Side-chain recognition between a minibinder and an abortive infection protein-like target

Target sequence: MANDNNFRLGLSTKAIAETDTAVHLLEQKERLESAIQSRDPSLSIDLSKAFLESVFKTIISDRIEEPNLRKEFFPLFRDVKDSLRFSENDDVSDKISRLAGSVVNVTNELRNKYGAASHGGDGYHQNPLRMEELEFVLSSVDGLAAFLYRKHRETLEPEKHFRIQYDDYPEFNDWLDGQFDGFSMHLSQSRTLELTASLVLFERDPSAYREMLIQYSGTEEEDDDDE

Starting binder sequence: MIIEIKKIKIKNKRFLRIAKILLAPFIEDGEEIKDFSSEELSNIVDKLLNEGGEESRKIVNLESGYKLEVKIKKISEDEYEIELKIIR

Predicted complex (target, then binder):
């Protein structure tokens, strides 16, 4: 019932829902859905690009050792294409890659021209981008994100190693510790080891640590407290 | 009667799932609460958050004879404090 009146990212939701290692993607998806439900085209296109970036970063951090998560939008997508086969058939893979590239390009152009971050003054001029037209683009973004993530999960070998080193990210570790103010794990007096939030997360759930690191890497041009 | 208290403040509600991961070792390494699991803690935290309000708590009677009190306090719109107490 509610789905008929509210646009949802149903394909992405289904693709992500079967893993507890994608909390950041679920949060980004929910932010985007909220913007769509508020009928705000500028925010919706901003967040659709951000959602795709999060998907790209998630994929490359699983597949590339020491990934560069600070790349621009198109180089991130290229890394996804280089690390993820879209099809075993070369012709099909090429055709799907061109479709994916078109969605990425259109999303970027609409965001650059009509996104909330591209506004320069008072908002009295009507945004020519209407939600009805944008919903087609958003459906395409949903389909692309779901396709990439499903293909990623289906072809990621469980025993392949990528290694994120805790000591390589001191600024992130300090930031993460600050998000859980006052946290310190103090085991019983006979076996005491004092651990910070960042170290506990790294040791107990490396995938969740990586998810937080990806989120952190996306805020470099914005204030630290937005996370 | 109180044997141990553990608190964690969470600066942003989007990190509540991470807070559950951070609290799991406290439960798993506690000899007084060995019959209680981190999954049960997660379920209690979720239930208390759904109840809402400024402060919510639940006391669980353990087979060991100890009690575990789980308390959630809403500090502000986005900030929460989770407190665990082991009580004899």
């Amino acid at each position: 019932m509610a789905n008929d009146n509210n646009f949802r990212l149903g394909l992405s939701t289904k693709a992500i829902a079967e893993t507890d290692t994608a909390v950041h993607l679920l949060e980004q998806k929910e932010r985007l859905e909220s913007a769509i439900q508020s009928r705000d085209p500028s925010l919706s296109i901003d967040l659709s690009k951000a959602f795709l970036e999060s998907v790209f970063k998630t994929i490359i951090s699983d597949r590339i050792e020491e990934p560069n998560l600070r790349k621009e939008f198109f180089p991130l997508f290229r890394d996804v294409k280089d690390s993820l086969r879209f099809s075993e058939n070369d012709d099909v893979s090429d055709k799907i890659s061109r479709l994916a590239g078109s969605v990425v390009n259109v999303t970027n152009e609409l965001r650059n021209k009509y996104g909330a971050a591209s506004h320069g003054g008072d908002g009295y001029h009507q945004n020519p981008l209407r939600m009805e037209e944008l919903e087609f683009v958003l459906s395409s973004v949903d389909g692309l994100a779901a396709f990439l993530y499903r293909k990623h999960r289906e072809t990621l070998e469980p025993e392949k190693h990528f290694r994120i080193q805790y000591d390589d990210y001191p600024e992130f570790n300090d930031w993460l510790d600050g998000q859980f103010d006052g946290f310190s794990m103090h085991l019983s007096q006979s076996r005491t080891l004092e651990l910070t939030a960042s170290l506990v997360l790294f040791e107990r759930d490396p995938s969740a640590y990586r998810e937080m690191l990806i989120q952190y890497s996306g805020t470099e041009e914005e204030d630290d407290d937005d996370e | 009667m109180i044997i141990e208290i553990k608190k964690i403040k969470i600066k942003n509600k989007r990190f509540l799932r991470i807070a559950k991961i951070l609290l799991a070792p406290f439960i798993e390494d506690g000899e007084e609460i060995k019959d209680f699991s981190s999954e049960e803690l997660s379920n209690i935290v979720d239930k208390l958050l759904n109840e809402g309000g400024e402060e919510s708590r639940k006391i669980v009677n353990l087979e060991s004879g100890y009690k575990l009190e789980v308390k959630i306090k809403k500090i502000s719109e986005d900030e929460y404090e989770i407190e665990l107490k082991i009580i004899r």

The target was an abortive infection protein-like C-terminal domain-containing protein from Gammaproteobacteria, or possibly one domain of it. Its site combined a loop, running from Phe180 to Ser188, with neighboring helices. Phe180, Phe183, Ala197, Val200, Leu201 and Met212 formed a hydrophobic surface, with charged residues such as Arg204 nearby.

The 88-residue binder laid its first strand along the target loop and its first helix across the hydrophobic surface. Below, every swap belongs to the binder, and every residue numbered above 88 to the target. All structures and changes in binding were computed predictions, not measurements. Each variant was built on and compared with the current lead, initially the starting design.

1. Ile8Trp + Ala19Thr + Ile21Met ranked worse than the starting design. Ile8 on the strand and Ala19 on the helix had both rested against target Phe180, while Ile21 met Leu201 and Asp205. The variant could not be placed reliably, leaving its contacts unknown. Larger side chains may have crowded Phe180, but no single swap could be blamed.

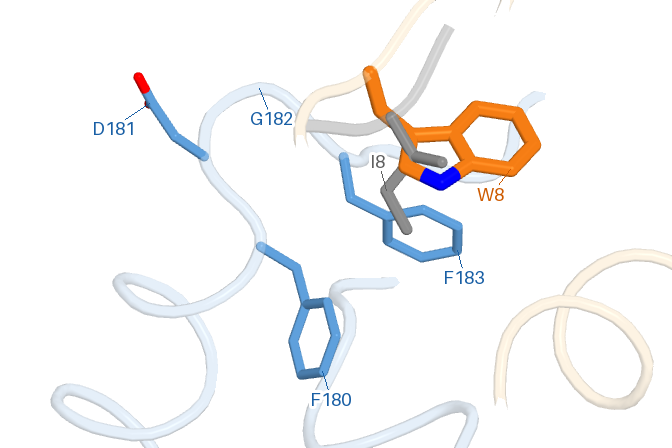
Ile8Trp is overlaid on the earlier pose, with the old side chain gray, the new one orange, and target Phe180, Asp181, Gly182 and Phe183 blue. Each close-up shows one of several predicted models, with close polar atoms joined by dashes; some don't hold up in repeat predictions, and the text doesn't count them.

2. Phe15Tyr came out ahead in the prediction and became the current lead. From the loop before the helix, either ring lay against target Trp175, Gln179, Phe180 and Met212. Elsewhere, binder Arg17 lost its packing against target Val23. A hydroxyl may suit the partly polar surroundings near Gln179, although no new hydrogen bond appeared to explain the gain.

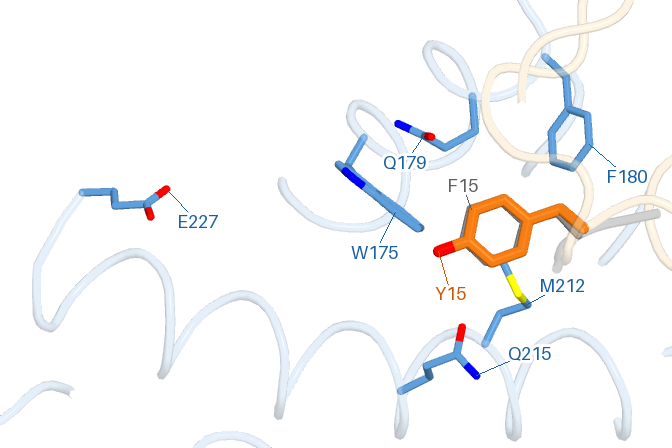
Phe15Tyr is shown among target Trp175, Gln179, Phe180, Met212, Gln215 and Glu227.

3. Lys9Arg + Pro25Lys was disfavored by the calculation. Strand position 9 kept its backbone hydrogen bond to target Asp181. In the helix, Pro25 had touched Met185 and Arg204, whereas lysine retained only Arg204, and the salt bridge from binder Glu28 to that arginine disappeared. A positive charge beside Arg204 was a plausible cause.

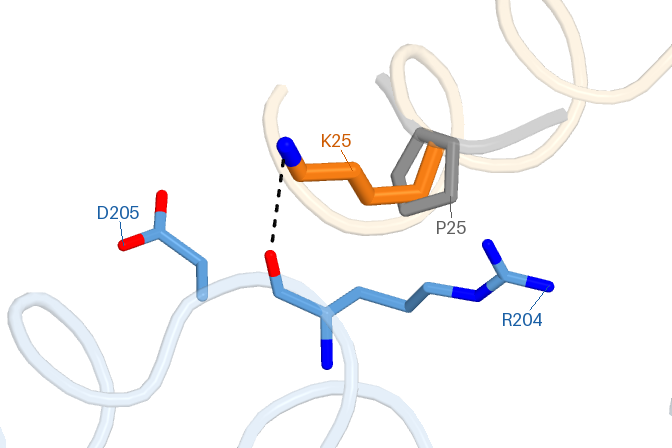
Pro25Lys appears beside target Arg204 and Asp205, with the old binder laid onto the new pose.

4. For Ile18Thr + Leu22Met + Glu28Val, all in the helix, predicted affinity was lower. Thr18 still met target Phe180, Leu201 and Met212, but offered them a smaller, more polar side chain. Met22 lost leucine's contact with Phe183, and Val28 could not pair with Arg204. Binder Arg17, Ala19 and Ile21 also lost contacts, while the strand gained some at His186 and Phe183, apparently too little to offset a loosened helix.

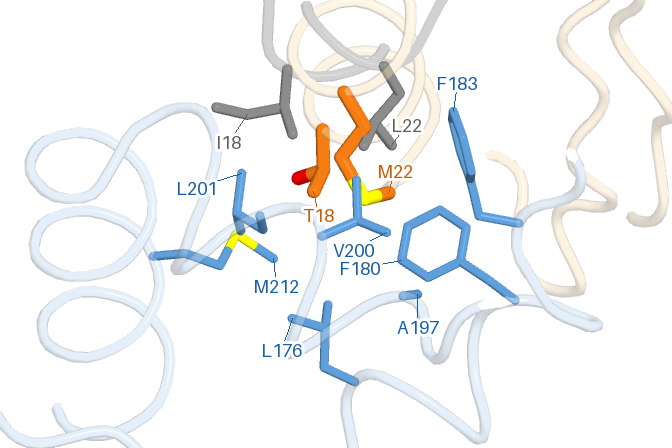
Leu22Met and Ile18Thr are shown with target residues including Phe180, Phe183, Val200, Leu201 and Met212.

5. Lys9Ile ranked about the same, and the current lead was retained. Both residues lay against target Asp181 and made a backbone hydrogen bond with it. Such a bond needs no particular side-chain group, which probably explained why the charge was dispensable.

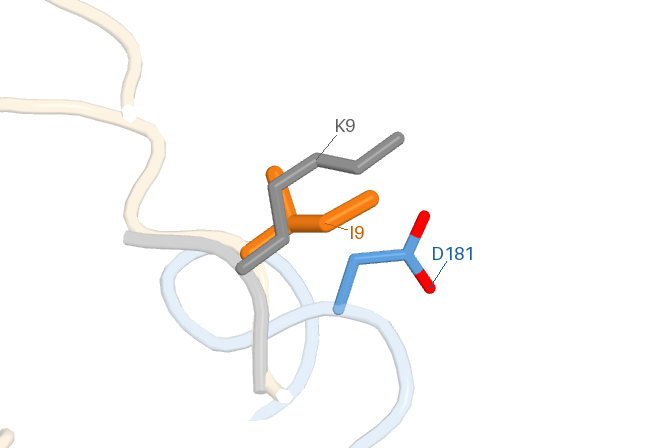
Lys9Ile is shown next to target Asp181.

6. Lys7Gln + Arg17Lys + Glu28Lys came out behind. Strand position 7 only grazed target Gly182 and Phe183 in either form. The helix, however, gave up the current lead's salt bridges from Arg17 to Glu211 and from Glu28 to Arg204, and binder Lys11 lost its backbone bond to Gln179. These polar losses seemed to outweigh new packing by binder Ile10 and Phe26.

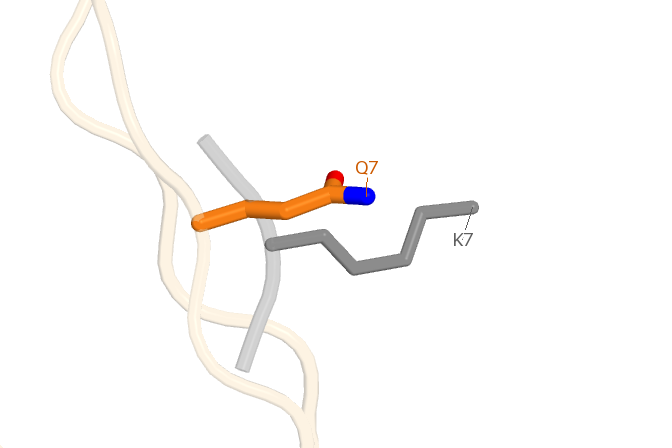
Lys7Gln is shown with no target residue close enough to be drawn.

7. Ile10Val + Leu22Phe ranked far worse. Ile10 had made only glancing contact from the strand, but Leu22 had nestled among target Phe180, Phe183, Ala197, Val200 and Leu201. No dependable pose emerged for the variant. The likeliest inference was that a rigid aromatic ring overfilled the space used by leucine, though the valine may have contributed.

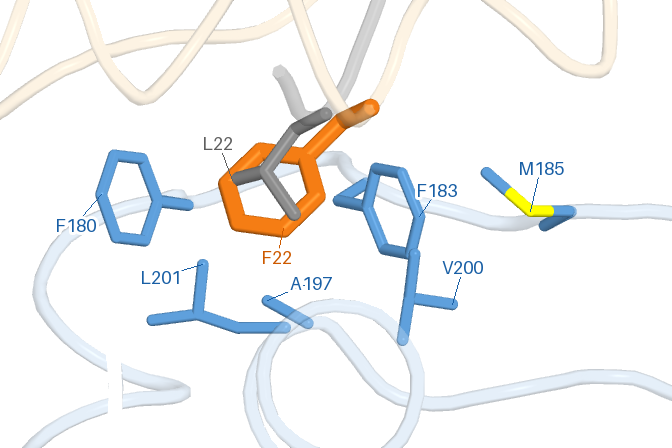
Leu22Phe is shown with target Phe180, Phe183, Met185, Ala197, Val200 and Leu201.

8. Ile10Leu was predicted to be tolerated, with no clear gain, and the current lead stood. Leucine settled against target Phe180, which isoleucine had merely brushed. Moving the side-chain branch outward apparently improved its reach, but this alone did not shift the ranking.

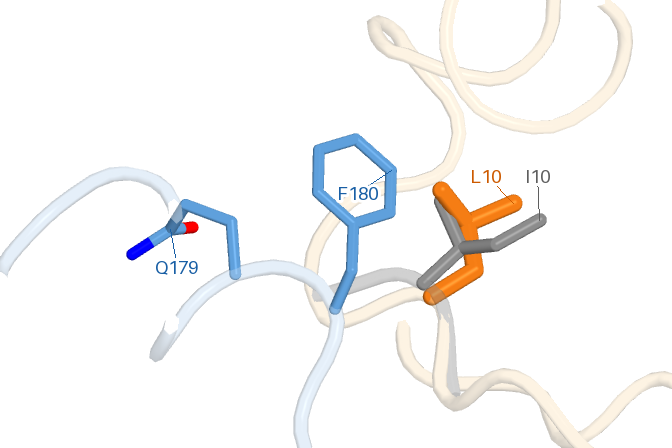
Ile10Leu appears beside target Gln179 and Phe180.

9. Arg14Lys left predicted affinity essentially unchanged and was not adopted. This loop arginine had skimmed target Gln215, and lysine found no lasting partner. The swap preserved the charge at a peripheral position, so there was probably little to gain or lose.

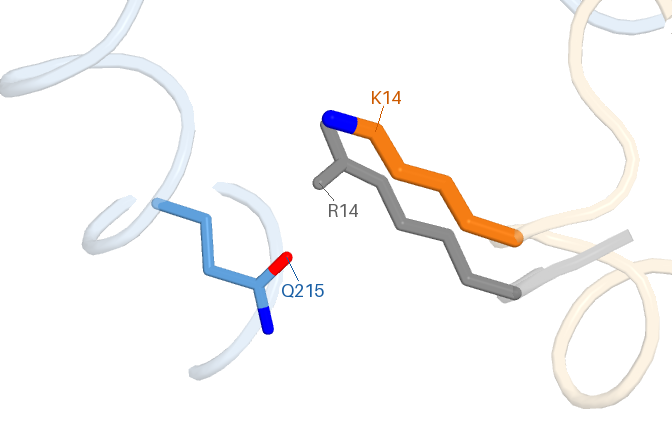
Arg14Lys is shown near target Gln215.

10. Lys7Trp + Arg14Asp + Ala19Lys was predicted to be severely damaging. Positions 7 and 14 had hardly engaged the target, whereas the methyl group of Ala19 had sat against Phe180. A long, charged lysine would plausibly fit badly there. With three swaps and no trustworthy model of the complex, that explanation remained tentative.

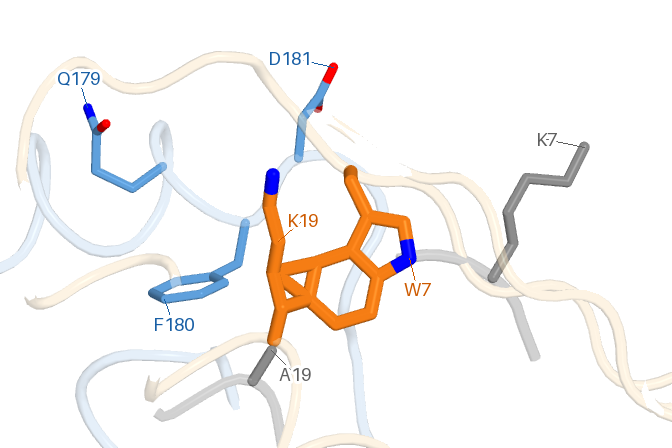
Lys7Trp and Ala19Lys are overlaid on the earlier pose, with target Gln179, Phe180 and Asp181.

11. Lys7Ile + Lys9Arg + Arg14Asn ranked worse. Ile7 stayed at the margin near target Gly182, Arg9 preserved the backbone bond to Asp181, and Asn14 had no stable contact. Binder Ile10 and Lys11 even gained packing, so the contacts did not account for the decline.

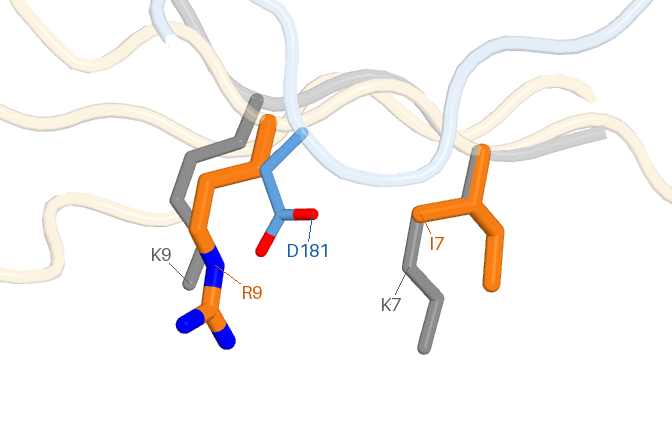
Lys9Arg and Lys7Ile are shown with target Asp181.

12. Lys6Gln + Ile10Leu + Pro25Ala was favored by the calculation, and all three swaps were carried forward. Lys6 had scarcely reached target Ser184, but glutamine hydrogen-bonded to its backbone and leaned on Phe183. Leu10 again met Phe180. Ala25 kept the contact with Arg204, while binder Asp29 took over the one with Met185. Since Ile10Leu alone had been neutral, the gain probably involved the new hydrogen bond, a helix relieved of proline, or the combination.

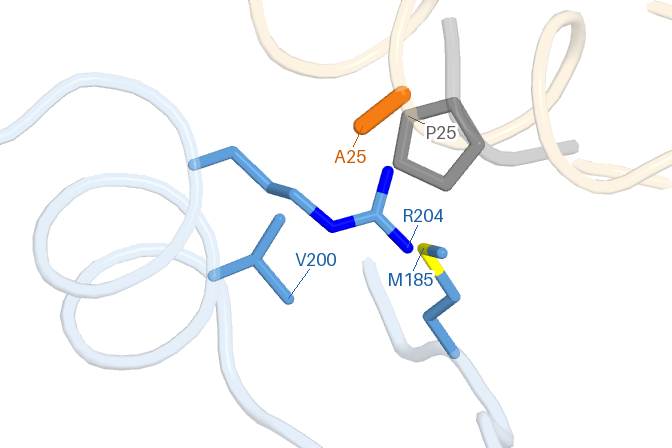
Pro25Ala is shown with target Met185, Val200 and Arg204.

13. With Gln6Glu + Leu10Ile + Ala19Gly, predicted affinity fell below that of the new lead. Glu6 lost the hydrogen bond to target Ser184 and most of its contact with Phe183, perhaps because a carboxylate cannot donate a hydrogen bond as an amide can. Ile10 still packed against Phe180, but Gly19 hardly reached that ring. Glycine also tends to destabilize helices, so either position 6 or 19 could have mattered.

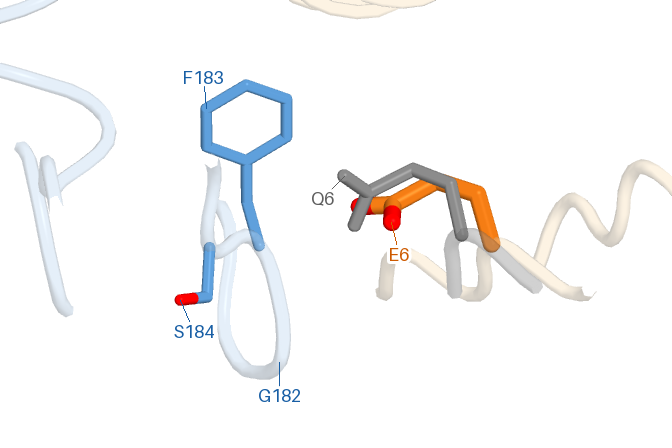
Gln6Glu appears alongside target Gly182, Phe183 and Ser184.

14. Lys11Met + Leu22Tyr + Ala25Glu came out far behind in the prediction. In the current lead, Lys11 bonded through its backbone to target Gln179, Leu22 occupied the hydrophobic center, and Ala25 touched Arg204. The variant's placement was too uncertain to interpret. A second large loss with an aromatic residue at position 22 suggested a size limit there, although neither ring was tested alone.

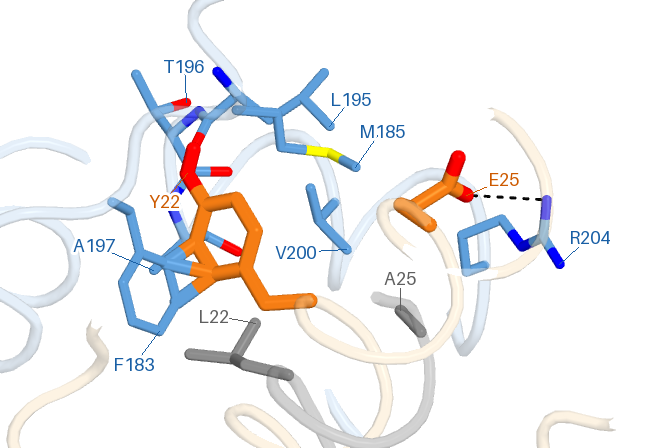
Leu22Tyr and Ala25Glu are shown with target residues including Phe183, Met185, Ala197, Val200 and Arg204.

15. Ile8Met + Lys9Thr was predicted to be advantageous and became the current lead. Met8 lay against target Phe180 and Phe183, as isoleucine had. Thr9 kept the backbone bond to Asp181 without packing against it, and binder Asp29 gained a hydrogen bond to the backbone of Ser188. Flexible methionine may have fitted the rings better, and threonine suits strands, but their effects were not separated.

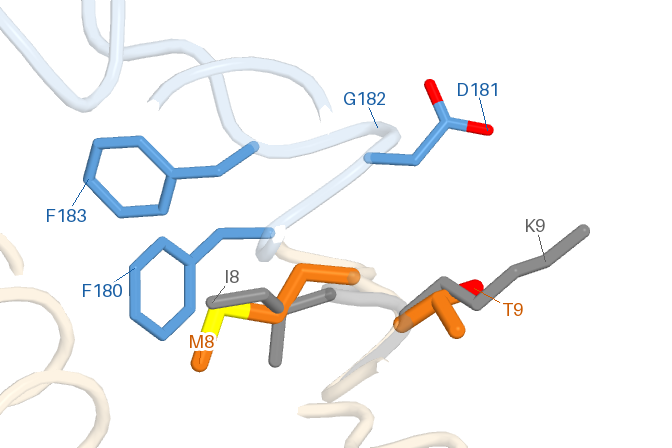
Ile8Met and Lys9Thr are shown along target Phe180, Asp181, Gly182 and Phe183.

16. Ile33Val ranked level with the current lead and was not kept. Neither side chain at this loop position engaged the target consistently. The bond from binder Asp29 to Ser188 disappeared without evident cost, suggesting that it contributed little.

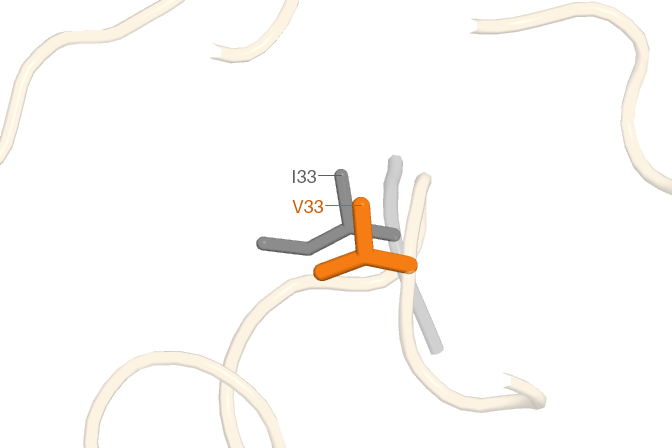
Ile33Val is shown without any target residue near enough to be drawn.

The best design overall was variant 15, which ranked far better than the start and carried Lys6Gln + Ile8Met + Lys9Thr + Ile10Leu + Phe15Tyr + Pro25Ala.

Final binder sequence: MIIEIQKMTLKNKRYLRIAKILLAAFIEDGEEIKDFSSEELSNIVDKLLNEGGEESRKIVNLESGYKLEVKIKKISEDEYEIELKIIR

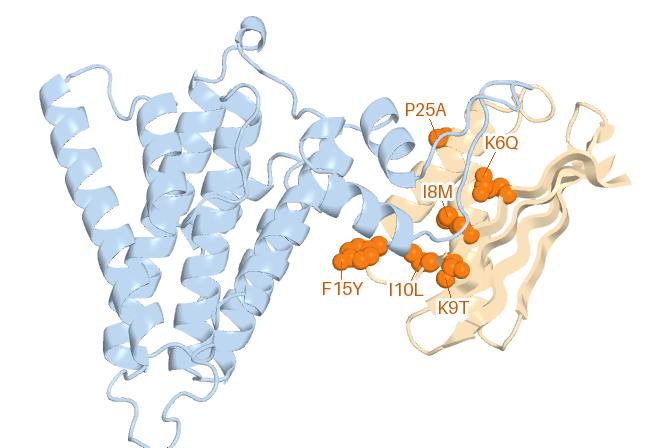
The whole final complex has the target in pale blue and the binder in pale orange, with orange spheres marking side chains that differ from the start.

The predictions favored a binder that surrounded target Phe180 and covered the adjoining hydrophobic surface with nonpolar side chains of moderate size: Met8 and Leu10 on the strand, and Ile18, Ile21 and Leu22 on the helix, with a small alanine at 19. Tyrosine at 15 was the only improvement isolated by a single swap. The favored polar contacts were backbone bonds from positions 9 and 11 to Asp181 and Gln179, a glutamine at 6 reaching Ser184, and an arginine at 17 paired with Glu211. Beside target Arg204, the best design held alanine at 25 and kept glutamate at 28, though without the original salt bridge.

The calculation disfavored variants with an aromatic ring or methionine at 22, threonine at 18, a larger residue or glycine at 19, glutamate at 6, or lysine at 25 or 28. Each of these came with other swaps, so they marked likely things to avoid rather than established causes of lower predicted affinity.